The starting design was a helical minibinder of 68 residues, modelled with its first and third helices lying against its target, a bacterial four helix bundle protein.

Target sequence: MKSISKIIAETKFKNRPKNISREFQAYGVYLAESLQDTKHYSLYIKLAKGVDRKILEEALNFTKGYYEAKNKAKIFMWKLAQLKKEK

Starting binder sequence: MEDFFDAIFRASDQDDDKTAIRGFKQLIKELEKELKESNDKEEKEFIENAISLLKALIKIWEEDLENQ

Computed backbone of the complex, before any changes:
């Protein structure tokens, strides 16, 4: 019998990839969950594969100043776009 | 501004990578038109950043498509 906390976790992350075998896949999942955007795991895994990790970390850290924001994923993407353009 | 990011997320949510790439390319075309018509430096800067991001996304999606 599954515990209540396990049932809640499985419901909250129902879209989570089951086979996370590569480091960039793990980071992509981490991004999605940190940004509360678990509908788009594939997007964040692709970003983790194709974008410099320091840039992703900087964009993620920028969103931490908006800890009450409902749209952290949009803030992340805005900052990511800014950082990519400056390069 | 929110409409643009919603469009990115919708395009990235496509099951077919070719369809997602087509969506990204269409967004670039629309942004290039808006860039030509814009008189606001901050708006132009945002649009240029958005185009740069979309080009990077296309490159990432195209590389995944080549590995399928």
């Amino acid at each position: 019998m599954k515990s209540i906390s396990k049932i809640i976790a499985e419901t909250k992350f129902k879209n989570r990839p089951k086979n996370i075998s590569r480091e960039f896949q793990a980071y992509g999942v981490y991004l999605a969950e940190s940004l509360q955007d678990t509908k788009h795991y594939s997007l964040y895994i692709k970003l983790a594969k194709g974008v410099d990790r320091k840039i992703l970390e900087e964009a993620l850290n920028f969103t931490k100043g908006y800890y009450e924001a409902k749209n952290k994923a949009k803030i992340f993407m805005w900052k990511l776009a800014q950082l990519k353009k400056e390069k | 501004m929110e409409d643009f990011f919603d469009a990115i997320f919708r395009a990235s949510d496509q099951d077919d990578d070719k369809t997602a790439i087509r969506g990204f390319k269409q967004l670039i075309k629309e942004l290039e038109k808006e860039l030509k018509e814009s008189n606001d430096k901050e708006e132009k800067e945002f649009i240029e950043n958005a185009i740069s991001l979309l080009k990077a996304l296309i490159k990432i999606w195209e590389e995944d498509l080549e590995n399928q």

All structures and binding effects described here were computed, not measured in a laboratory.

The binder's Phe5, Phe9, Phe46, Leu53 and Trp61 covered a largely nonpolar target surface that included Leu43, Met77, Trp78, Leu80 and Ala81. Around it, acidic binder residues formed salt bridges with target lysines: Asp6 with Lys74, Asp17 with Lys46, Glu48 with Lys85, and Asp64 with Lys46 and Lys49. This design served as the first lead.

Trial 1 made Asn49Gly in binder helix 3, where the asparagine rested on target Ala81. The predicted affinity roughly equalled that of the current lead, which was retained. Glycine only grazed target Ala81 and Lys85. The binder's Glu48 lost its salt bridge, while its Asp13 gained a hydrogen bond to target His40. The asparagine apparently contributed little, or these changes cancelled.

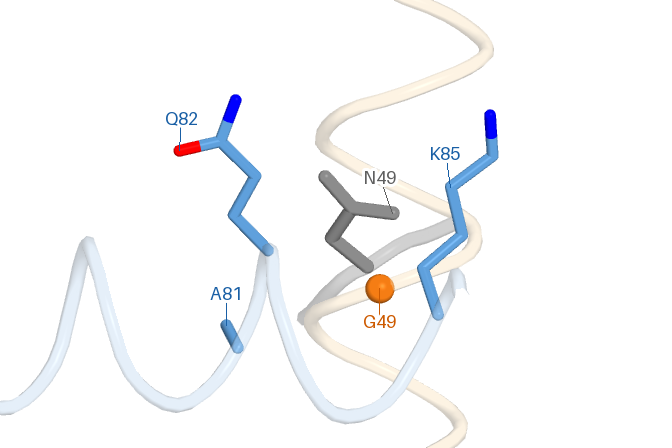
Asn49Gly is shown beside target Ala81, Gln82 and Lys85, with the old side chain gray, the new residue orange and target residues blue. These views use one predicted model apiece and draw its polar contacts as dashes; the description keeps to bonds found in a majority of the models.

Trial 2 combined Phe5Tyr, Asn49Gly and Ser52Val. Phe5 had lain against target Lys74, Met77 and Trp78, Asn49 against Ala81, and Ser52 against Lys85. With these mutations included, the binder was expected to track the current lead closely, and none was kept. Tyrosine preserved the old ring's contacts and valine added target Lys84, suggesting that both sites tolerated modest changes.

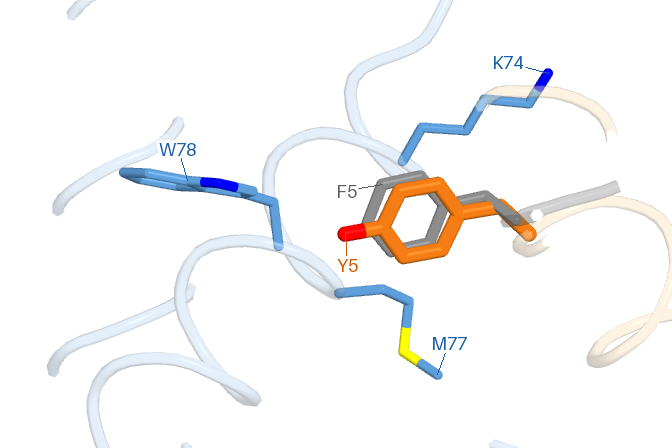
Phe5Tyr is shown with target Lys74, Met77 and Trp78.

Trial 3 paired Ser12Ile with Asn49Trp, replacing residues that touched target Leu43 and Ala81, respectively. The pair was predicted to be highly detrimental to binding relative to the current lead and was dropped. The variant could not be placed reliably on the target. Added bulk may have kept the helices apart, though neither mutation could be singled out.

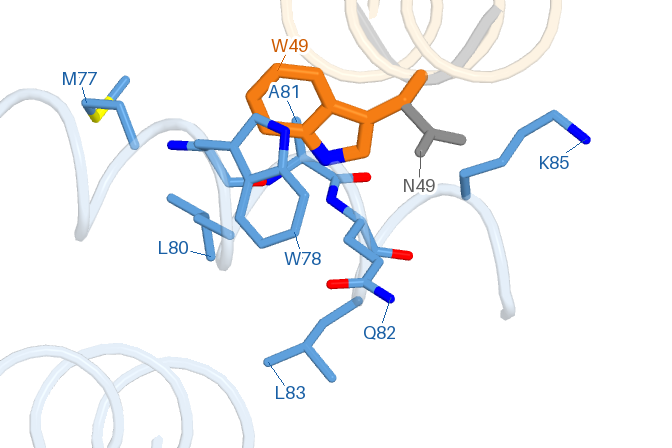
Asn49Trp is overlaid on the earlier design's pose, near target Trp78, Ala81, Gln82 and Lys85.

Trial 4 introduced Leu31Ala and Trp61Tyr. Leu31, in binder helix 2, had no lasting target contact, while Trp61 leaned on target Leu43 and Lys46. In terms of predicted binding, the pair was an improvement, and this variant became the current lead. Ala31 stayed out of the interface, and Tyr61 retained only Lys46. In helix 1, Phe5 traded target Lys74 for Ala81, while Asp6 and Phe9 settled against that lysine. The smaller side chains may have let the binder seat differently, but their separate contributions were unknown.

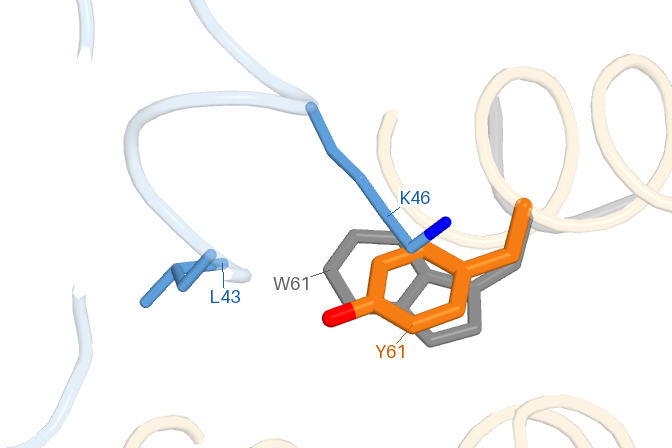
Trp61Tyr is shown with target Leu43 and Lys46.

Trial 5 made Asp3Phe and Asp6Lys near the binder's amino terminus, where both aspartates formed salt bridges with target Lys74. The computed affinity trailed that of the current lead, so the aspartates stayed. Neither replacement held on to the target, although the binder's Glu2 took up a bridge to Lys74. That probably could not offset removing negative charges and placing a positive one near a lysine.

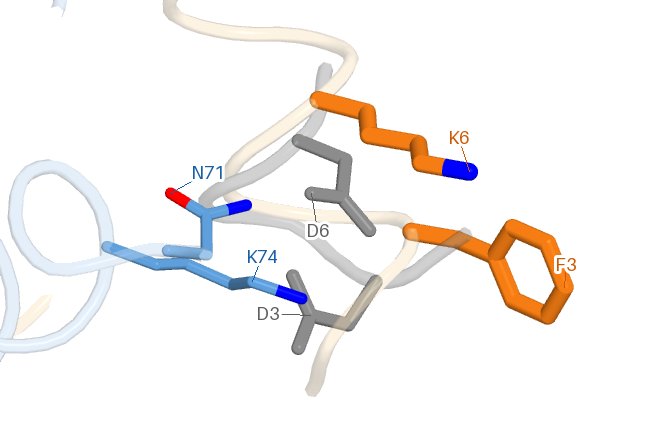
Asp6Lys and Asp3Phe are shown with target Asn71 and Lys74.

Trial 6 combined Ala56Trp and Tyr61Glu in helix 3. Ala56 had just brushed target Lys84, and Tyr61 had lain along Lys46. With both included, the binder was predicted to underperform the current lead by a wide margin, and they were discarded. Yet Trp56 reached target Val51, Ile55, Leu80 and Lys84, and Glu61 formed a salt bridge with Lys46. These gains did not explain the result. The binder's Leu53 lost target Leu80, so tryptophan may have disrupted existing packing, or the ring at position 61 may have been missed.

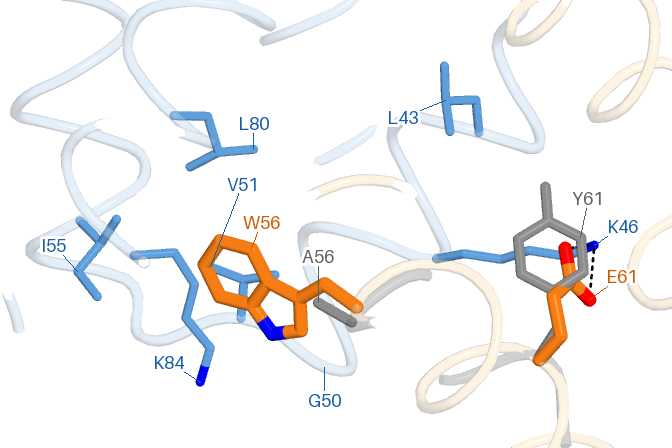
Ala56Trp and Tyr61Glu are shown with target Lys46, Val51, Ile55, Leu80 and Lys84.

Trial 7 tested Leu53His and Leu57Trp. Leu53 had nestled among target Met77, Leu80 and Ala81, while Leu57 lightly touched Leu43 and Leu47. Relative to the current lead, the pair was computed to be severely detrimental to binding and was not adopted. No dependable bound arrangement emerged. A polar histidine on a nonpolar patch, crowding by tryptophan, or both could have been responsible.

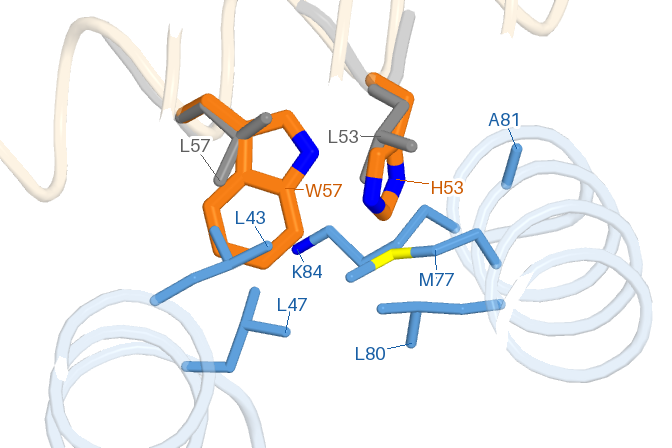
Leu53His and Leu57Trp are overlaid on the earlier design's pose, near target Leu43, Leu47, Met77, Leu80 and Ala81.

Trial 8 brought together Phe46Trp, Glu48Leu and Leu53Ser. Phe46 had contacted target Trp78, Glu48 had paired with Lys85, and Leu53 had covered the patch around Met77. For modelled binding, this was a step backward from the current lead, which stood. Trp46 still met Trp78, but Leu48 made no stable contact and Ser53 scarcely reached Met77 and Ala81. Lost nonpolar packing at position 53 was a plausible cause, since the Glu48 bridge had vanished in trial 1 without a net penalty.

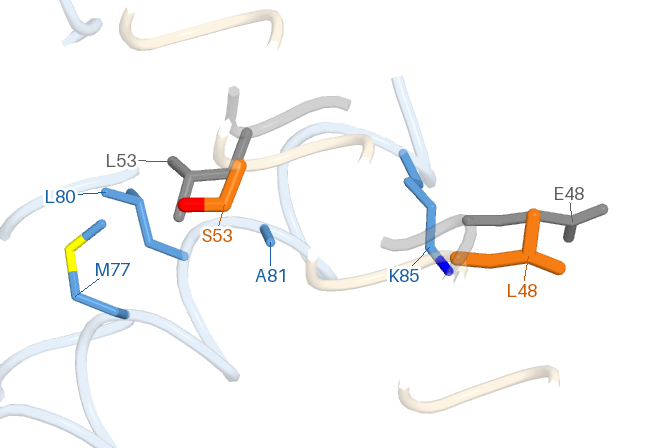
Leu53Ser and Glu48Leu are shown with target Met77, Leu80, Ala81 and Lys85.

Trial 9 made Glu37Arg at a helix 2 position with no persistent target contact. The predicted affinity about matched that of the current lead, and glutamate was retained. Arginine also stayed clear of the target, which probably explained why reversing the charge mattered so little.

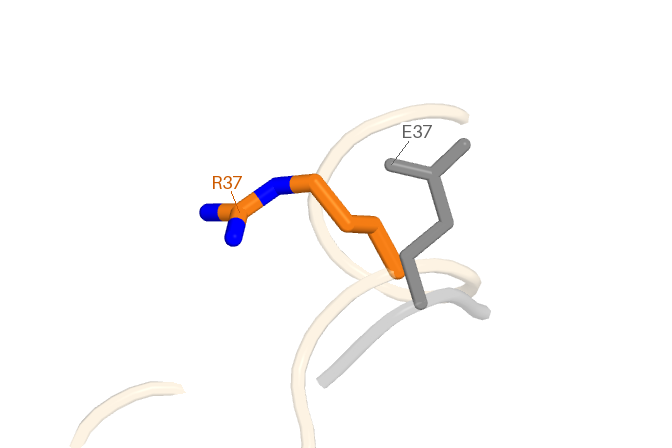
Glu37Arg is shown with no target residue near enough to draw.

Trial 10 placed Ser12Asp in helix 1, where serine sat against target Leu43. With this mutation, the binder was expected to bind less well than the current lead, so serine stayed. Aspartate still touched Leu43, but the binder's Phe5 lost target Ala81 and its Asp6 fitted less closely against Lys74. A charge beside a leucine may have been costly to shield from water.

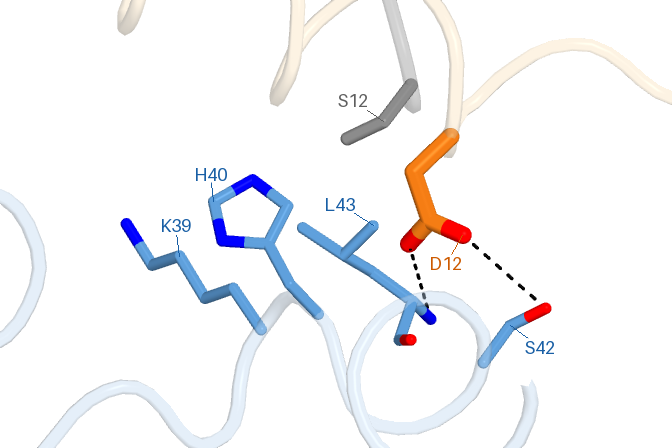
Ser12Asp is shown with target Lys39, His40, Ser42 and Leu43.

Trial 11 combined Asp3Pro, Asp6Phe and Leu53Phe. The aspartates had paired with target Lys74, and the leucine had contacted Met77, Leu80 and Ala81. The set was predicted to be detrimental to binding relative to the current lead and was dropped. Phe53 kept the leucine's partners, whereas Pro3 and Phe6 had no lasting ones. As in trial 5, the missing salt bridges were a likely cause.

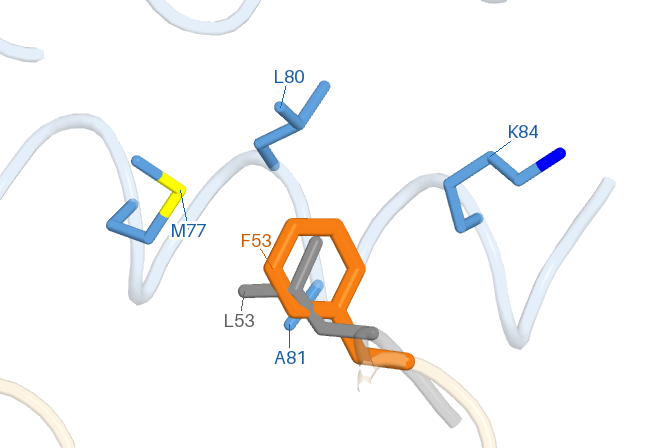
Leu53Phe is shown with target Met77, Leu80, Ala81 and Lys84.

Trial 12 made Asp17Gly in helix 2, where the aspartate paired with target Lys46. In computed binding, it was a step back from the current lead and was not kept. Glycine made no stable target contact. This suggested that the salt bridge mattered, although glycine might also have loosened the helix.

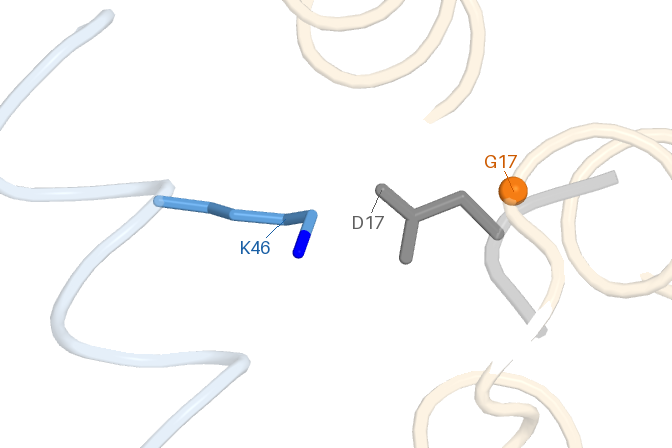
Asp17Gly is shown with target Lys46.

Trial 13 tested Glu45Asn in helix 3, where glutamate only skimmed target Lys85. The modelled affinity was essentially that of the current lead, which remained in place. Asparagine formed a hydrogen bond to Lys85, but such a bond may have gained little in competition with water.

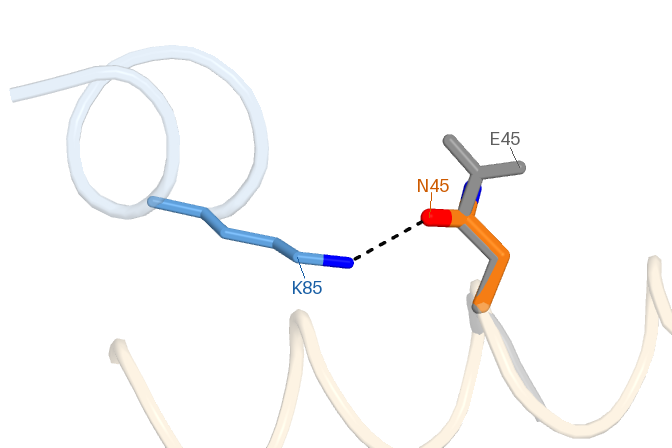
Glu45Asn is shown with target Lys85.

Trial 14 made Asn49Pro, again replacing the asparagine on target Ala81. With proline included, the design was predicted to outbind the current lead, and it took over that role. Pro49 fitted against target Ala81, Gln82 and Lys85. Proline often disrupts helices, but here its compact ring seemed to supply packing that glycine lacked, without the bulk of tryptophan.

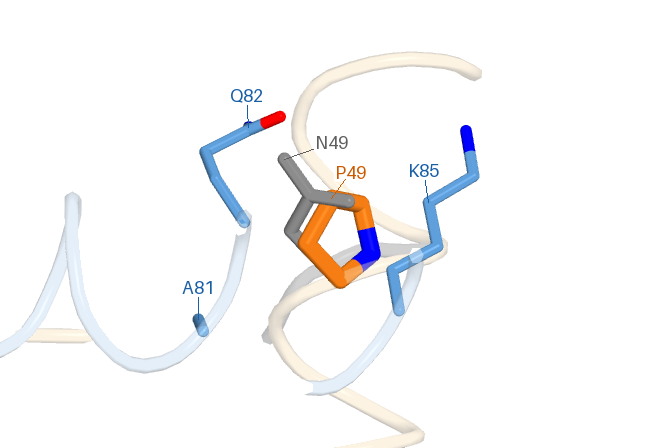
Asn49Pro is shown with target Ala81, Gln82 and Lys85.

Trial 15 combined Ala20Gln, Glu45Asn and Ser52Val. Ala20 had no regular target partner, Glu45 now grazed target Gln82, and Ser52 rested on Lys85. The set was predicted to be beneficial for binding, and this variant became the current lead. Gln20 stayed off the target, Asn45 still grazed Gln82, and Val52 contacted Lys84 as well as Lys85. The binder's Asp13 also gained a hydrogen bond to target His40. Valine may have suited the lysines' nonpolar stems, but both it and Asn45 had appeared in neutral trials, so no single mutation could be credited.

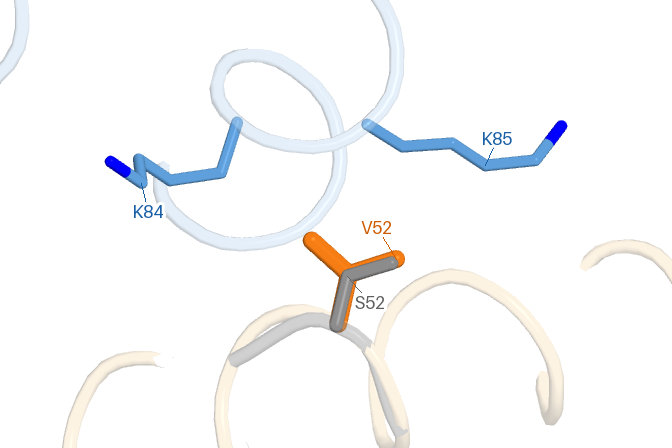
Ser52Val is shown with target Lys84 and Lys85.

Trial 16 made Asp6Ala and Ile8Leu in helix 1. Asp6 had lain against target Lys74 in a salt bridge, while Ile8 had no consistent contact. In terms of predicted binding, the pair was a large step backward from the current lead and was rejected. Ala6 lost hold of the target, and Leu8 hardly reached target Leu43. The binder's Asp3 also lost its bridge to Lys74, and its Phe5 left Ala81, suggesting that Asp6 had helped anchor this end.

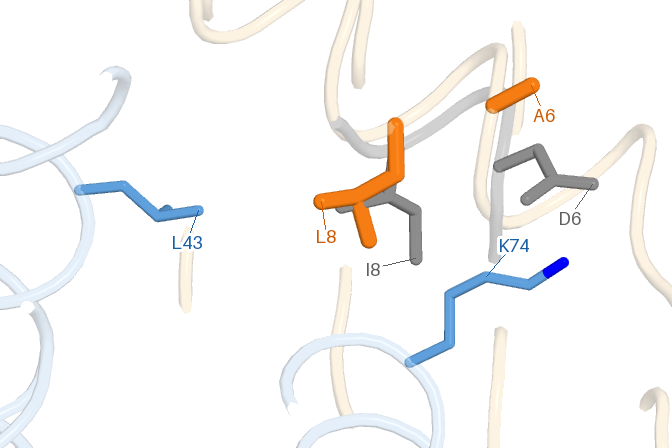
Asp6Ala and Ile8Leu are shown with target Leu43 and Lys74.

The best design overall came from trial 15 and carried Ala20Gln, Leu31Ala, Glu45Asn, Asn49Pro, Ser52Val and Trp61Tyr. It was predicted to bind far better than the starting design, with a confidently modelled interface.

Final binder sequence: MEDFFDAIFRASDQDDDKTQIRGFKQLIKEAEKELKESNDKEEKNFIEPAIVLLKALIKIYEEDLENQ

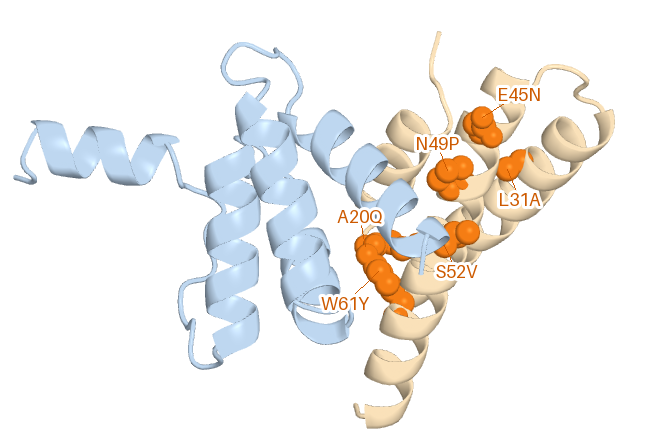
The whole final complex is shown with the target pale blue, the binder pale orange and side chains that differ from the start as orange spheres.

Taken together, the predictions favored a nonpolar center edged with acidic residues. The binder's aromatic Phe5, Phe9 and Phe46, together with Leu53, covered the target surface around Leu43, Met77, Trp78 and Leu80. At the edges, the binder's Asp3 and Asp6 paired with target Lys74, Asp17 with Lys46, and Asp64 with Lys46 and Lys49. A compact proline at binder position 49 gave the only gain traceable to a single mutation, while Val52 and Tyr61 were favored as parts of combinations.

The predictions disfavored removing Asp17 or placing an acid at binder position 12. They also went against combinations that removed the acids facing target Lys74, made position 53 polar, or put tryptophan at positions 49, 56 or 57.